Client: An aspartate on a helix sits at the heart of this site, and the target is an ABM domain-containing protein from Pseudomonadota.

The target sequence is: MSEAIAVIATVQARPGLEAEVEAIIRPCVIATRQESGCKLYAVHTDPGHPGRFVFIEQWASREALAAHERQAHFLAMVDAFQTRLQGPLQVQILRELI

The starting nanobody is: EVQLLESGGGEVQPGGSLRLSCAASGFTLSDYAGSWYRQAPGKQREWVSVITDGGGQEYAESVKGRFTISRDNAKNTLYLQMSSLRAEDTAVYYCAKLEHIGAGTWKRYWGQGTLVTVKP

This is the structural model for those sequences.
Amino acid sequence: MSEAIAVIATVQARPGLEAEVEAIIRPCVIATRQESGCKLYAVHTDPGHPGRFVFIEQWASREALAAHERQAHFLAMVDAFQTRLQGPLQVQILRELI
Amino acid sequence: EVQLLESGGGEVQPGGSLRLSCAASGFTLSDYAGSWYRQAPGKQREWVSVITDGGGQEYAESVKGRFTISRDNAKNTLYLQMSSLRAEDTAVYYCAKLEHIGAGTWKRYWGQGTLVTVKP
Repeated sequence: MSEAIAVIATVQARPGLEAEVEAIIRPCVIATRQESGCKLYAVHTDPGHPGRFVFIEQWASREALAAHERQAHFLAMVDAFQTRLQGPLQVQILRELI
Repeated sequence: EVQLLESGGGEVQPGGSLRLSCAASGFTLSDYAGSWYRQAPGKQREWVSVITDGGGQEYAESVKGRFTISRDNAKNTLYLQMSSLRAEDTAVYYCAKLEHIGAGTWKRYWGQGTLVTVKP
């Protein structure tokens, strides 16, 4: 039995590229929400940290997350990030405790 | 040994068309995502288009509706059909094999590039 999982991902835009990073993220969010294994996919800003975007995600299973990472819309976003981020993506894959 | 060889670049008038080819050897192209990138003079390499192993396609906004990525599995070759070319499309075009290595991370294997020049 596959177990539902949560993901927290943090992206930091390079200074001056915040709007570009947001624009890259938007189409991926729209497409990701159409994936059958996606239970939640929401991107947040942090008012105290300009250019920080936090993805809060829930997936039906690890297999659903893996399928998501092979989608063209995910690849497009990750490729567009290559020159626009300050540091690598920070990703936490989590399992519900209670 | 992974090798990617781009061809089909050249000079073209605005509004013209070109078809770029990327012949792959040392691996089966359809097992991986394949992608096109370009680098204009004085700029960083930028993503143009991707075709996934499952056949899904995406395009950079600047080329949507003008460029089409495709793959011929029998010839182990990736293509980029370019139409309605503009001066801003002038760049060296690179194909890449994308290998998923986990946690949202992809390793890229690059070709040598082919030059596309769109005359003013």

How do they meet?

Consultant: Every structure and outcome here is a computed estimate, not a measurement. Numbering sequentially along each chain, that aspartate is target Asp79. It hydrogen-bonds to binder Tyr37, forms a salt bridge with binder Arg108 and lies against binder Trp47. The nanobody's CDR2 covers target Ala72, Leu75 and Ala76, while its CDR3 reaches target Glu69, Arg70 and Leu75.

Client: How does p.Ser35Arg with p.Gly56Thr compare with the starting design?

Consultant: It probably underperforms by a wide margin, so the start remains the incumbent. Binder Ser35 in CDR1 only grazes target Asp79, and binder Gly56 in CDR2 grazes target Ala72. The variant cannot be placed reliably. Arginine may be too bulky despite its complementary charge, but this trial does not separate the mutations.

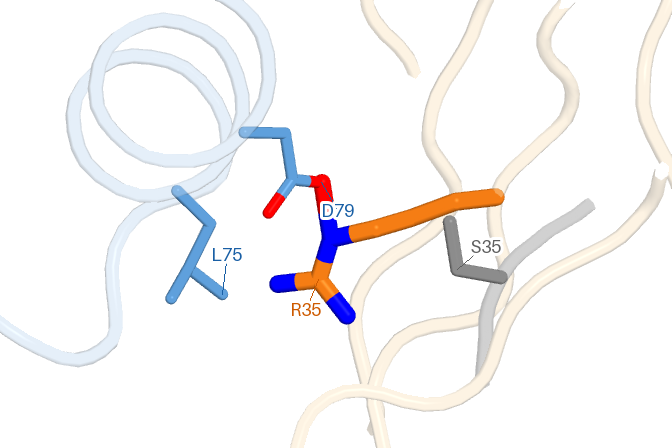
Binder p.Ser35Arg is shown with target Leu75 and Asp79, with the old side chain gray, the new one orange and target residues blue. In every panel, a dashed line is a polar contact in that particular model; the description keeps to bonds found in a majority of the models.

Client: Is p.Ala103Val predicted to improve on the incumbent?

Consultant: No, it comes out roughly equal and is not kept. In CDR3, alanine skims target Glu69 and Val91, whereas the larger valine rests against target Glu69 and Ile93. The closer contact brings no evident benefit in this design.

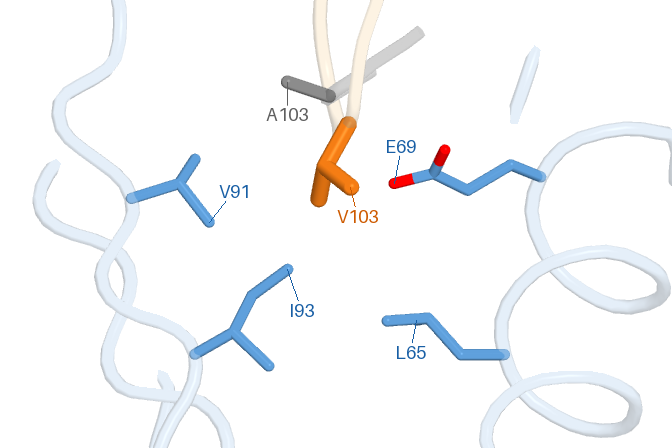
Binder p.Ala103Val is shown with target Leu65, Glu69, Val91 and Ile93.

Client: Up, down or flat: binding after p.His100Asn?

Consultant: Down, by prediction, so histidine stays. Binder His100 in CDR3 lies against target Glu69 and hydrogen-bonds to it, while the variant has no dependable pose. Asparagine can also donate a hydrogen bond, but it may be too short to reach that carboxylate.

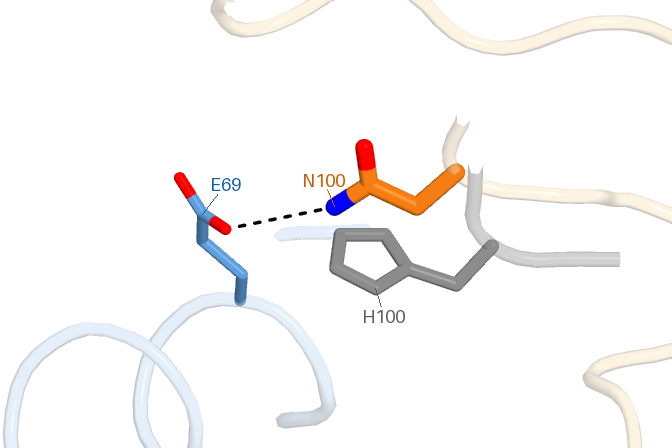
Binder p.His100Asn is shown with target Glu69.

Client: Is p.Val50Thr with p.Gln57Ile bad news for binding?

Consultant: No, the predicted news is neutral, and neither is kept. Binder Val50 touches target Ala72 and Leu75, while the more polar threonine keeps only Leu75. Binder position 57 brushes target Ala72 with either side chain. Elsewhere, binder His100 stops packing against target Glu69, with no apparent net cost.

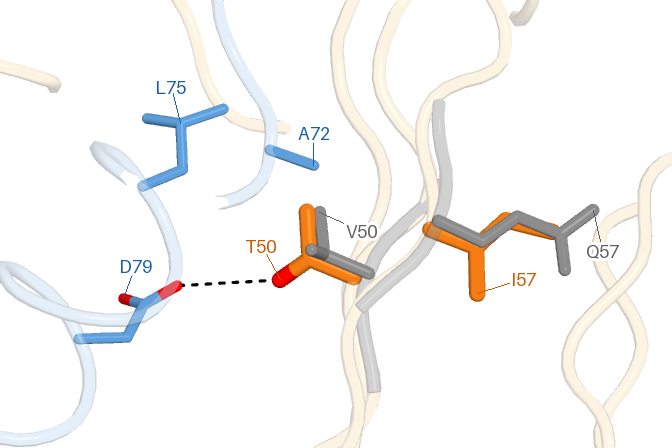
Binder p.Val50Thr and p.Gln57Ile are shown with target Ala72, Leu75 and Asp79.

Client: True or false: p.Glu58Ile would cost some binding.

Consultant: True, a large loss is predicted, and the incumbent stands. Binder Glu58 in CDR2 lies across target Ala72 and Ala76, a helical turn apart. A hydrophobic residue might seem suited to alanines, yet the variant finds no convincing placement. Glutamate's length, flexibility or charge may matter.

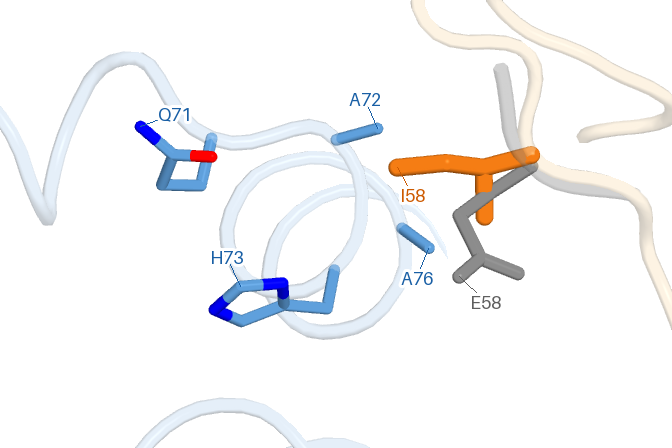
Binder p.Glu58Ile is laid onto the earlier design's pose, with target Gln71, Ala72, His73 and Ala76.

Client: How does p.Glu58Leu with p.Ala103Tyr compare with the incumbent?

Consultant: It probably underperforms, and both are dropped. Leucine replaces the glutamate against target Ala72 and Ala76, and a large ring replaces the alanine near target Glu69 and Val91. The resulting pose is uncertain, and either mutation could be responsible.

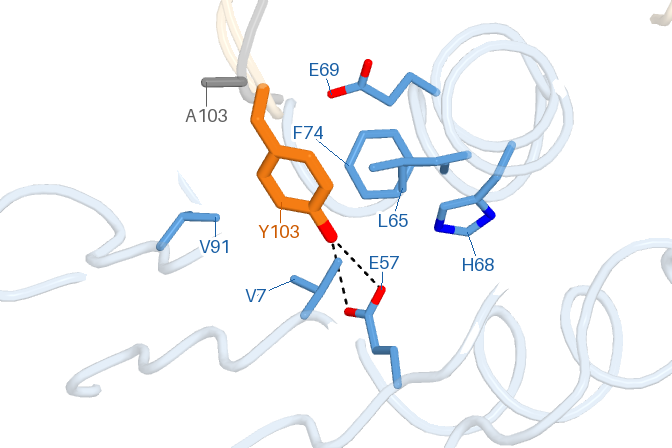
Binder p.Ala103Tyr is shown with target residues including Leu65, His68, Glu69, Phe74 and Val91.

Client: Is p.Glu58Ala with p.Leu98Ile expected to be an improvement?

Consultant: No, it is a long step backward in the prediction, so neither carries forward. Alanine removes most of the side chain that meets target Ala72 and Ala76. Binder Leu98 has only glancing contact with target Leu75 and Asp79. No trustworthy pose emerges, and although losing binder Glu58 is a plausible cause, the isoleucine may contribute.

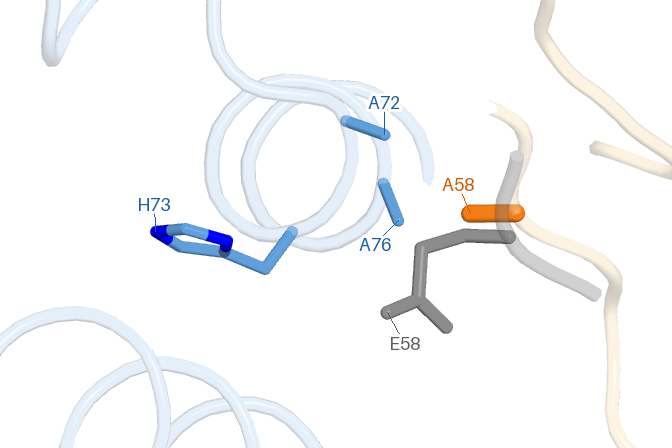
Binder p.Glu58Ala is shown with target Ala72, His73 and Ala76.

Client: After p.Arg108His, is binding up, down or flat?

Consultant: Flat, as modelled, so arginine stays. Its salt bridge to target Asp79 gives way to histidine hydrogen bonds with target Asp79 and Gln82, plus packing against Gln82. Binder Trp47 gains a hydrogen bond to target Asp79, and binder Tyr37 and Val50 pick up target Gln82 and Ala76 respectively, while binder His100 loses packing against target Glu69. These gains and losses may cancel.

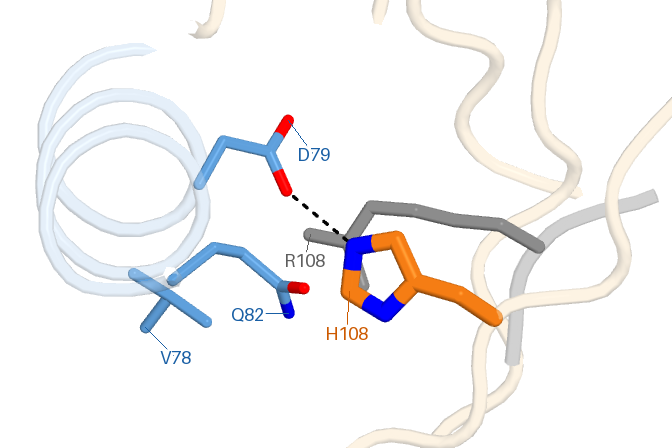
Binder p.Arg108His is shown with target Val78, Asp79 and Gln82.

Client: Frankly, is p.Ser35Asn bad news?

Consultant: Yes, predicted binding suffers badly, and serine stays. The serine sits just within reach of target Asp79, whereas the asparagine variant has no reliable placement. Even this modest enlargement is poorly tolerated, which suggests a tight space and fits the earlier arginine result.

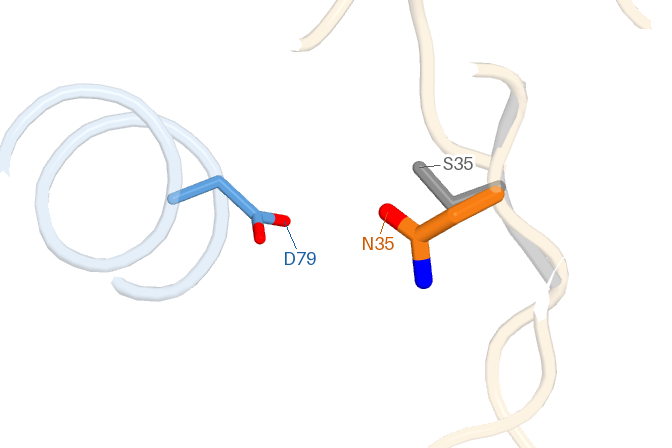
Binder p.Ser35Asn is laid onto the earlier design's pose, with target Asp79.

Client: True or false: p.Gly34Met with p.Trp106Phe would cost some binding.

Consultant: False; it is predicted to gain binding and becomes the incumbent. Binder Trp106 rests on target Arg70 and Leu75, while the smaller phenylalanine settles against target Phe74, Leu75 and Val78, a hydrophobic patch suited to a nonpolar ring. Binder Ser35 and Trp47 also gain hydrogen bonds to target Asp79. Binder position 34 makes no consistent target contact either way, though methionine could support the nanobody's fold. Neither mutation can take sole credit.

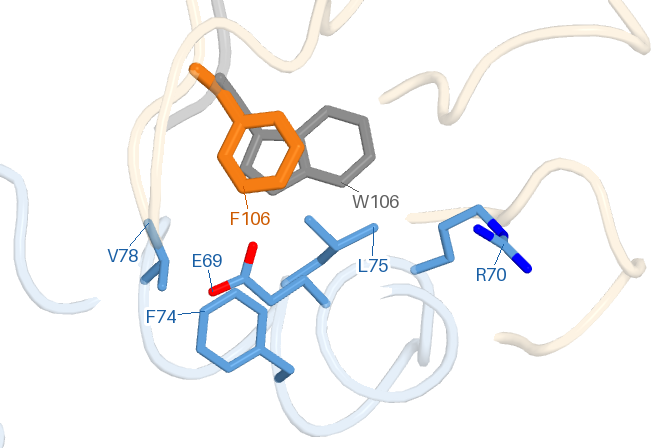
Binder p.Trp106Phe is shown with target Glu69, Arg70, Phe74, Leu75 and Val78.

Client: How does p.Ser35Arg alone compare with this incumbent?

Consultant: It probably underperforms severely and is discarded. Binder Ser35 now hydrogen-bonds to target Asp79, and with arginine the complex has no credible pose. This time the arginine is isolated, and crowding is the likely explanation: an opposite charge is of little use if the side chain cannot fit.

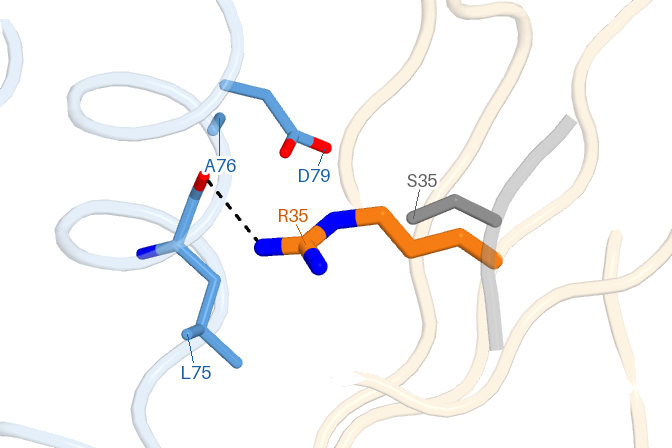
Binder p.Ser35Arg is shown with target Leu75, Ala76 and Asp79.

Client: Is p.Gly104Asn predicted to be an improvement?

Consultant: No, a predicted step backward, so glycine stays. Its backbone hydrogen bond to target Glu69 is replaced by asparagine contacts with target Phe74, Leu89 and Val91, nonpolar company for an amide. Binder Ser35 and Trp47 lose their hydrogen bonds to target Asp79, and binder Val50 trades target Leu75 for Ala72. The mutation seems to shift the wider interface.

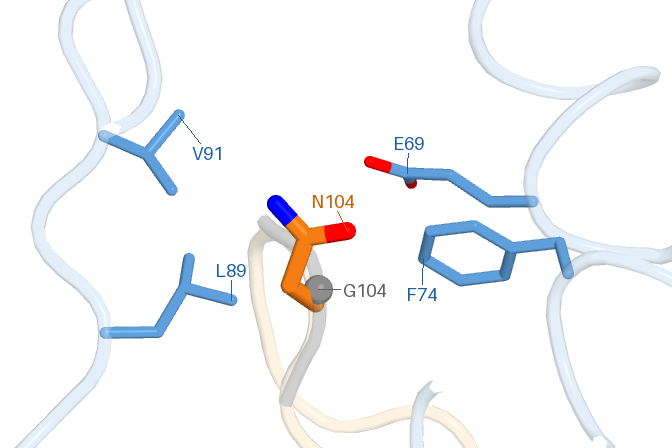
Binder p.Gly104Asn is shown with target Glu69, Phe74, Leu89 and Val91.

Client: Up, down or flat after p.Glu58Thr?

Consultant: Far down, by prediction, and the incumbent holds. Glutamate lies against target Ala72 and Ala76, while the threonine variant cannot be positioned with confidence. Designs with isoleucine, leucine, alanine or threonine here all fall behind. That points to something particular to glutamate, which its contacts alone do not explain.

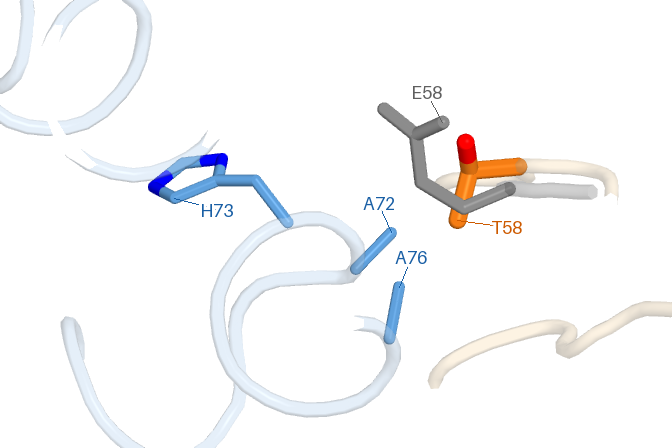
Binder p.Glu58Thr is shown with target Ala72, His73 and Ala76.

Client: Is p.Arg108Gln bad news for binding?

Consultant: Yes, modelled binding suffers, so arginine remains. Glutamine still touches target Gln82 but loses the hydrogen bond to it, and the salt bridge with target Asp79 becomes a neutral hydrogen bond. Histidine, tolerated in the earlier design, bonds to both residues, so engaging both may matter more than charge alone.

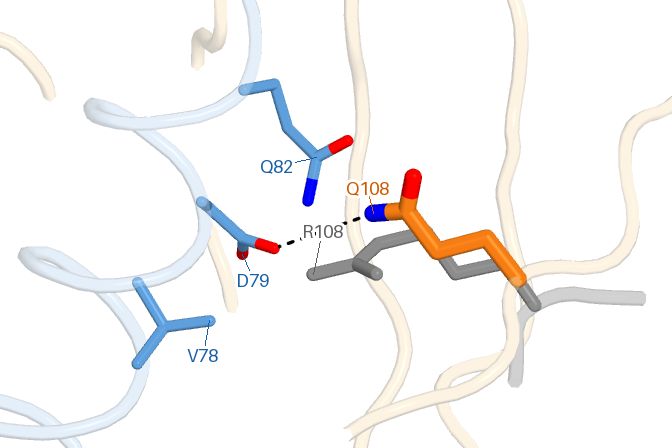
Binder p.Arg108Gln is shown with target Val78, Asp79 and Gln82.

Client: True or false: p.Ala103Val would cost the present incumbent some binding.

Consultant: False; a gain is predicted, and valine carries forward. Alanine here rests on target Val91, while valine spans target Leu65, Val91 and Ile93, covering more hydrophobic surface. Binder Val50 also gains contact with target Ala76. The same mutation is neutral in the starting design, so the pair of binder Met34 and Phe106 may position CDR3 where the extra methyl groups are useful.

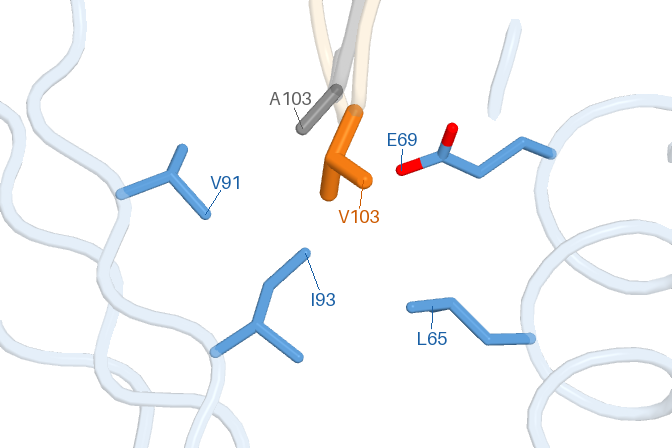
Binder p.Ala103Val is shown with target Leu65, Glu69, Val91 and Ile93.

Client: How does p.Phe106Val fare against the incumbent?

Consultant: It probably underperforms, so phenylalanine stays. The ring covers target Phe74, Leu75 and Val78, whereas valine scarcely reaches Leu75. Binder Tyr37 and Trp47 lose contact with target Gln82 and Ala80 respectively. Binder Leu98 now meets target Leu75, and binder His100 bonds to the backbone of target Glu69, but these apparently cannot make up for the uncovered patch.

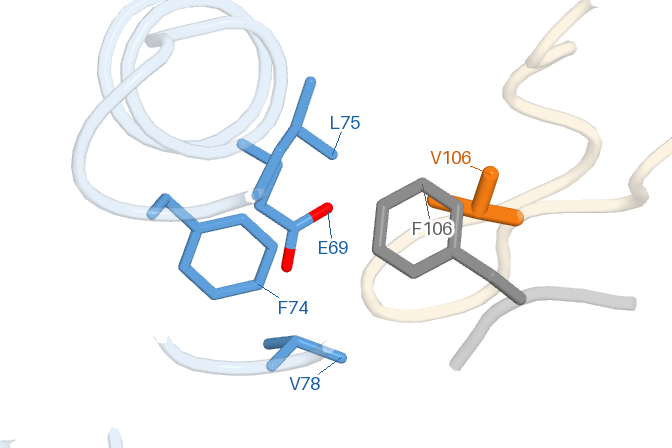
Binder p.Phe106Val is shown with target Glu69, Phe74, Leu75 and Val78.

Client: Is p.Asp53Ile expected to improve on the incumbent?

Consultant: No, the prediction is roughly equal, and it is not adopted. Binder Asp53 in CDR2 only brushes target Arg70, and isoleucine makes no lasting contact. Despite their opposite charges, the aspartate and arginine seem to contribute little as a pair.

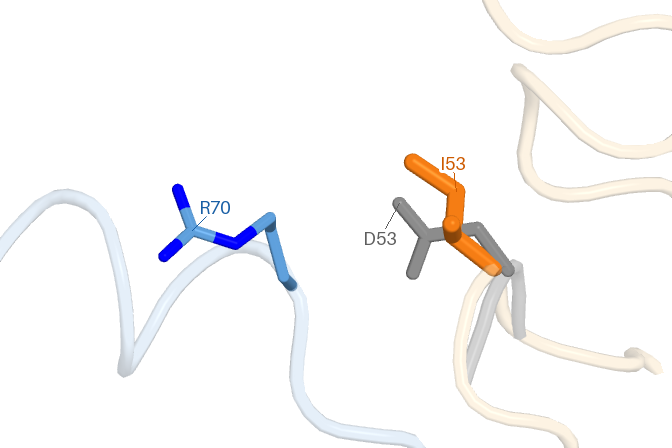
Binder p.Asp53Ile is shown with target Arg70.

Client: Up, down or flat: binding after p.Gln57Thr?

Consultant: Up, as computed, and this variant becomes the incumbent. Glutamine and threonine both make only marginal contact with target Ala72, so the contacts do not explain the gain. Threonine might steady the strand beside binder Glu58, but that is conjecture.

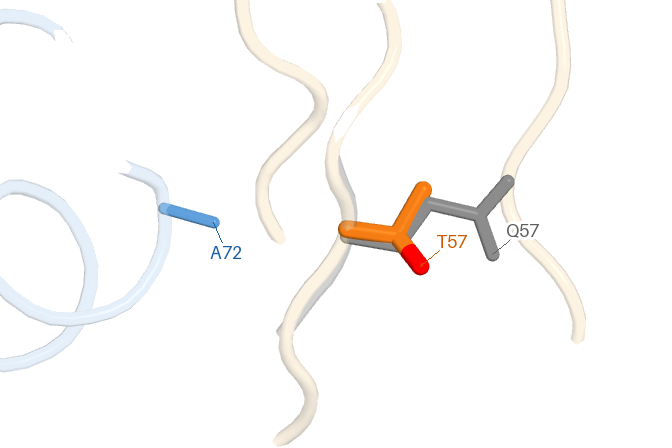
Binder p.Gln57Thr is shown with target Ala72.

Client: Frankly, is p.Phe106Leu bad news?

Consultant: Yes, predicted binding suffers greatly, and phenylalanine is retained. Leucine keeps target Leu75 but gives up Phe74 and Val78. Binder Trp47 loses its hydrogen bond to target Asp79 and its contact with Ala80, and binder Tyr37 leaves target Gln82. Binder His100 gains contacts with target Glu69 and Arg70, as does binder Val50 with target Ala72. As with valine, hydrophobicity seems insufficient without the ring's reach, though the contacts do not explain why leucine costs more.

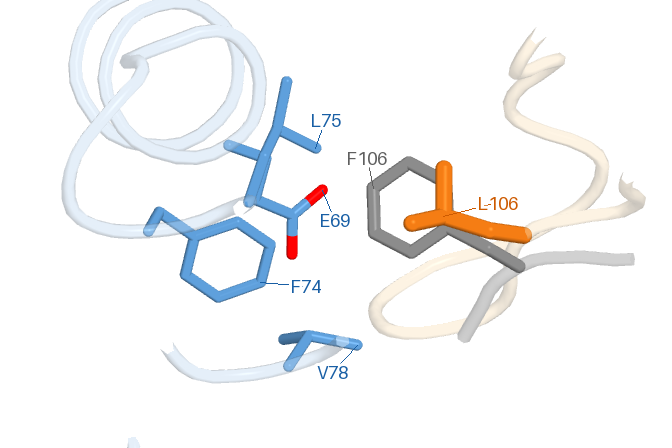
Binder p.Phe106Leu is shown with target Glu69, Phe74, Leu75 and Val78.

Client: Which design ranks best overall?

Consultant: The one carrying p.Gly34Met, p.Gln57Thr, p.Ala103Val and p.Trp106Phe. It is predicted to be far better than the start, with a confidently modelled interface.

Its sequence is: EVQLLESGGGEVQPGGSLRLSCAASGFTLSDYAMSWYRQAPGKQREWVSVITDGGGTEYAESVKGRFTISRDNAKNTLYLQMSSLRAEDTAVYYCAKLEHIGVGTFKRYWGQGTLVTVKP

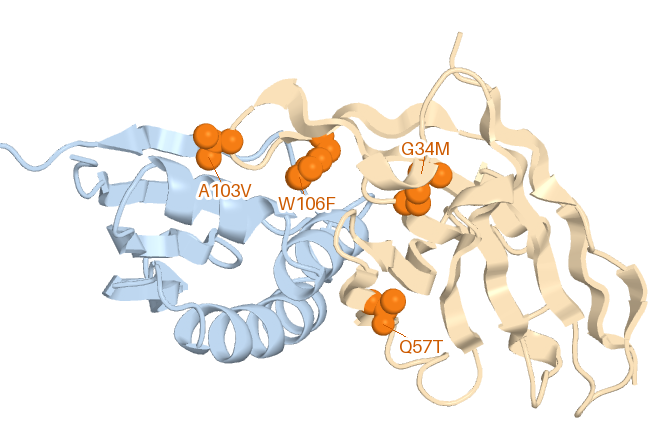
The whole final complex is shown with the target pale blue, the binder pale orange and the side chains that differ from the start as orange spheres.

Client: What does this target want from a binder?

Consultant: The predictions favor a polar network around target Asp79, supplied by the binder's small Ser35, aromatic Tyr37 and Trp47, and Arg108, which also reaches target Gln82. At target Glu69, they favor hydrogen bonds from binder His100 and the backbone of binder Gly104.

They also favor closely fitted hydrophobic groups: a phenyl ring at binder 106 against target Phe74, Leu75 and Val78, and valine at binder 103 against target Leu65, Val91 and Ile93. That valine helps once binder Met34 and Phe106 are present. Along target Ala72 and Ala76, they favor binder Glu58 with threonine beside it at 57.

On the binder, they argue against enlarging Ser35, replacing Glu58, putting asparagine at 100 or 104, using glutamine at 108, or exchanging the ring at 106 for a smaller aliphatic side chain.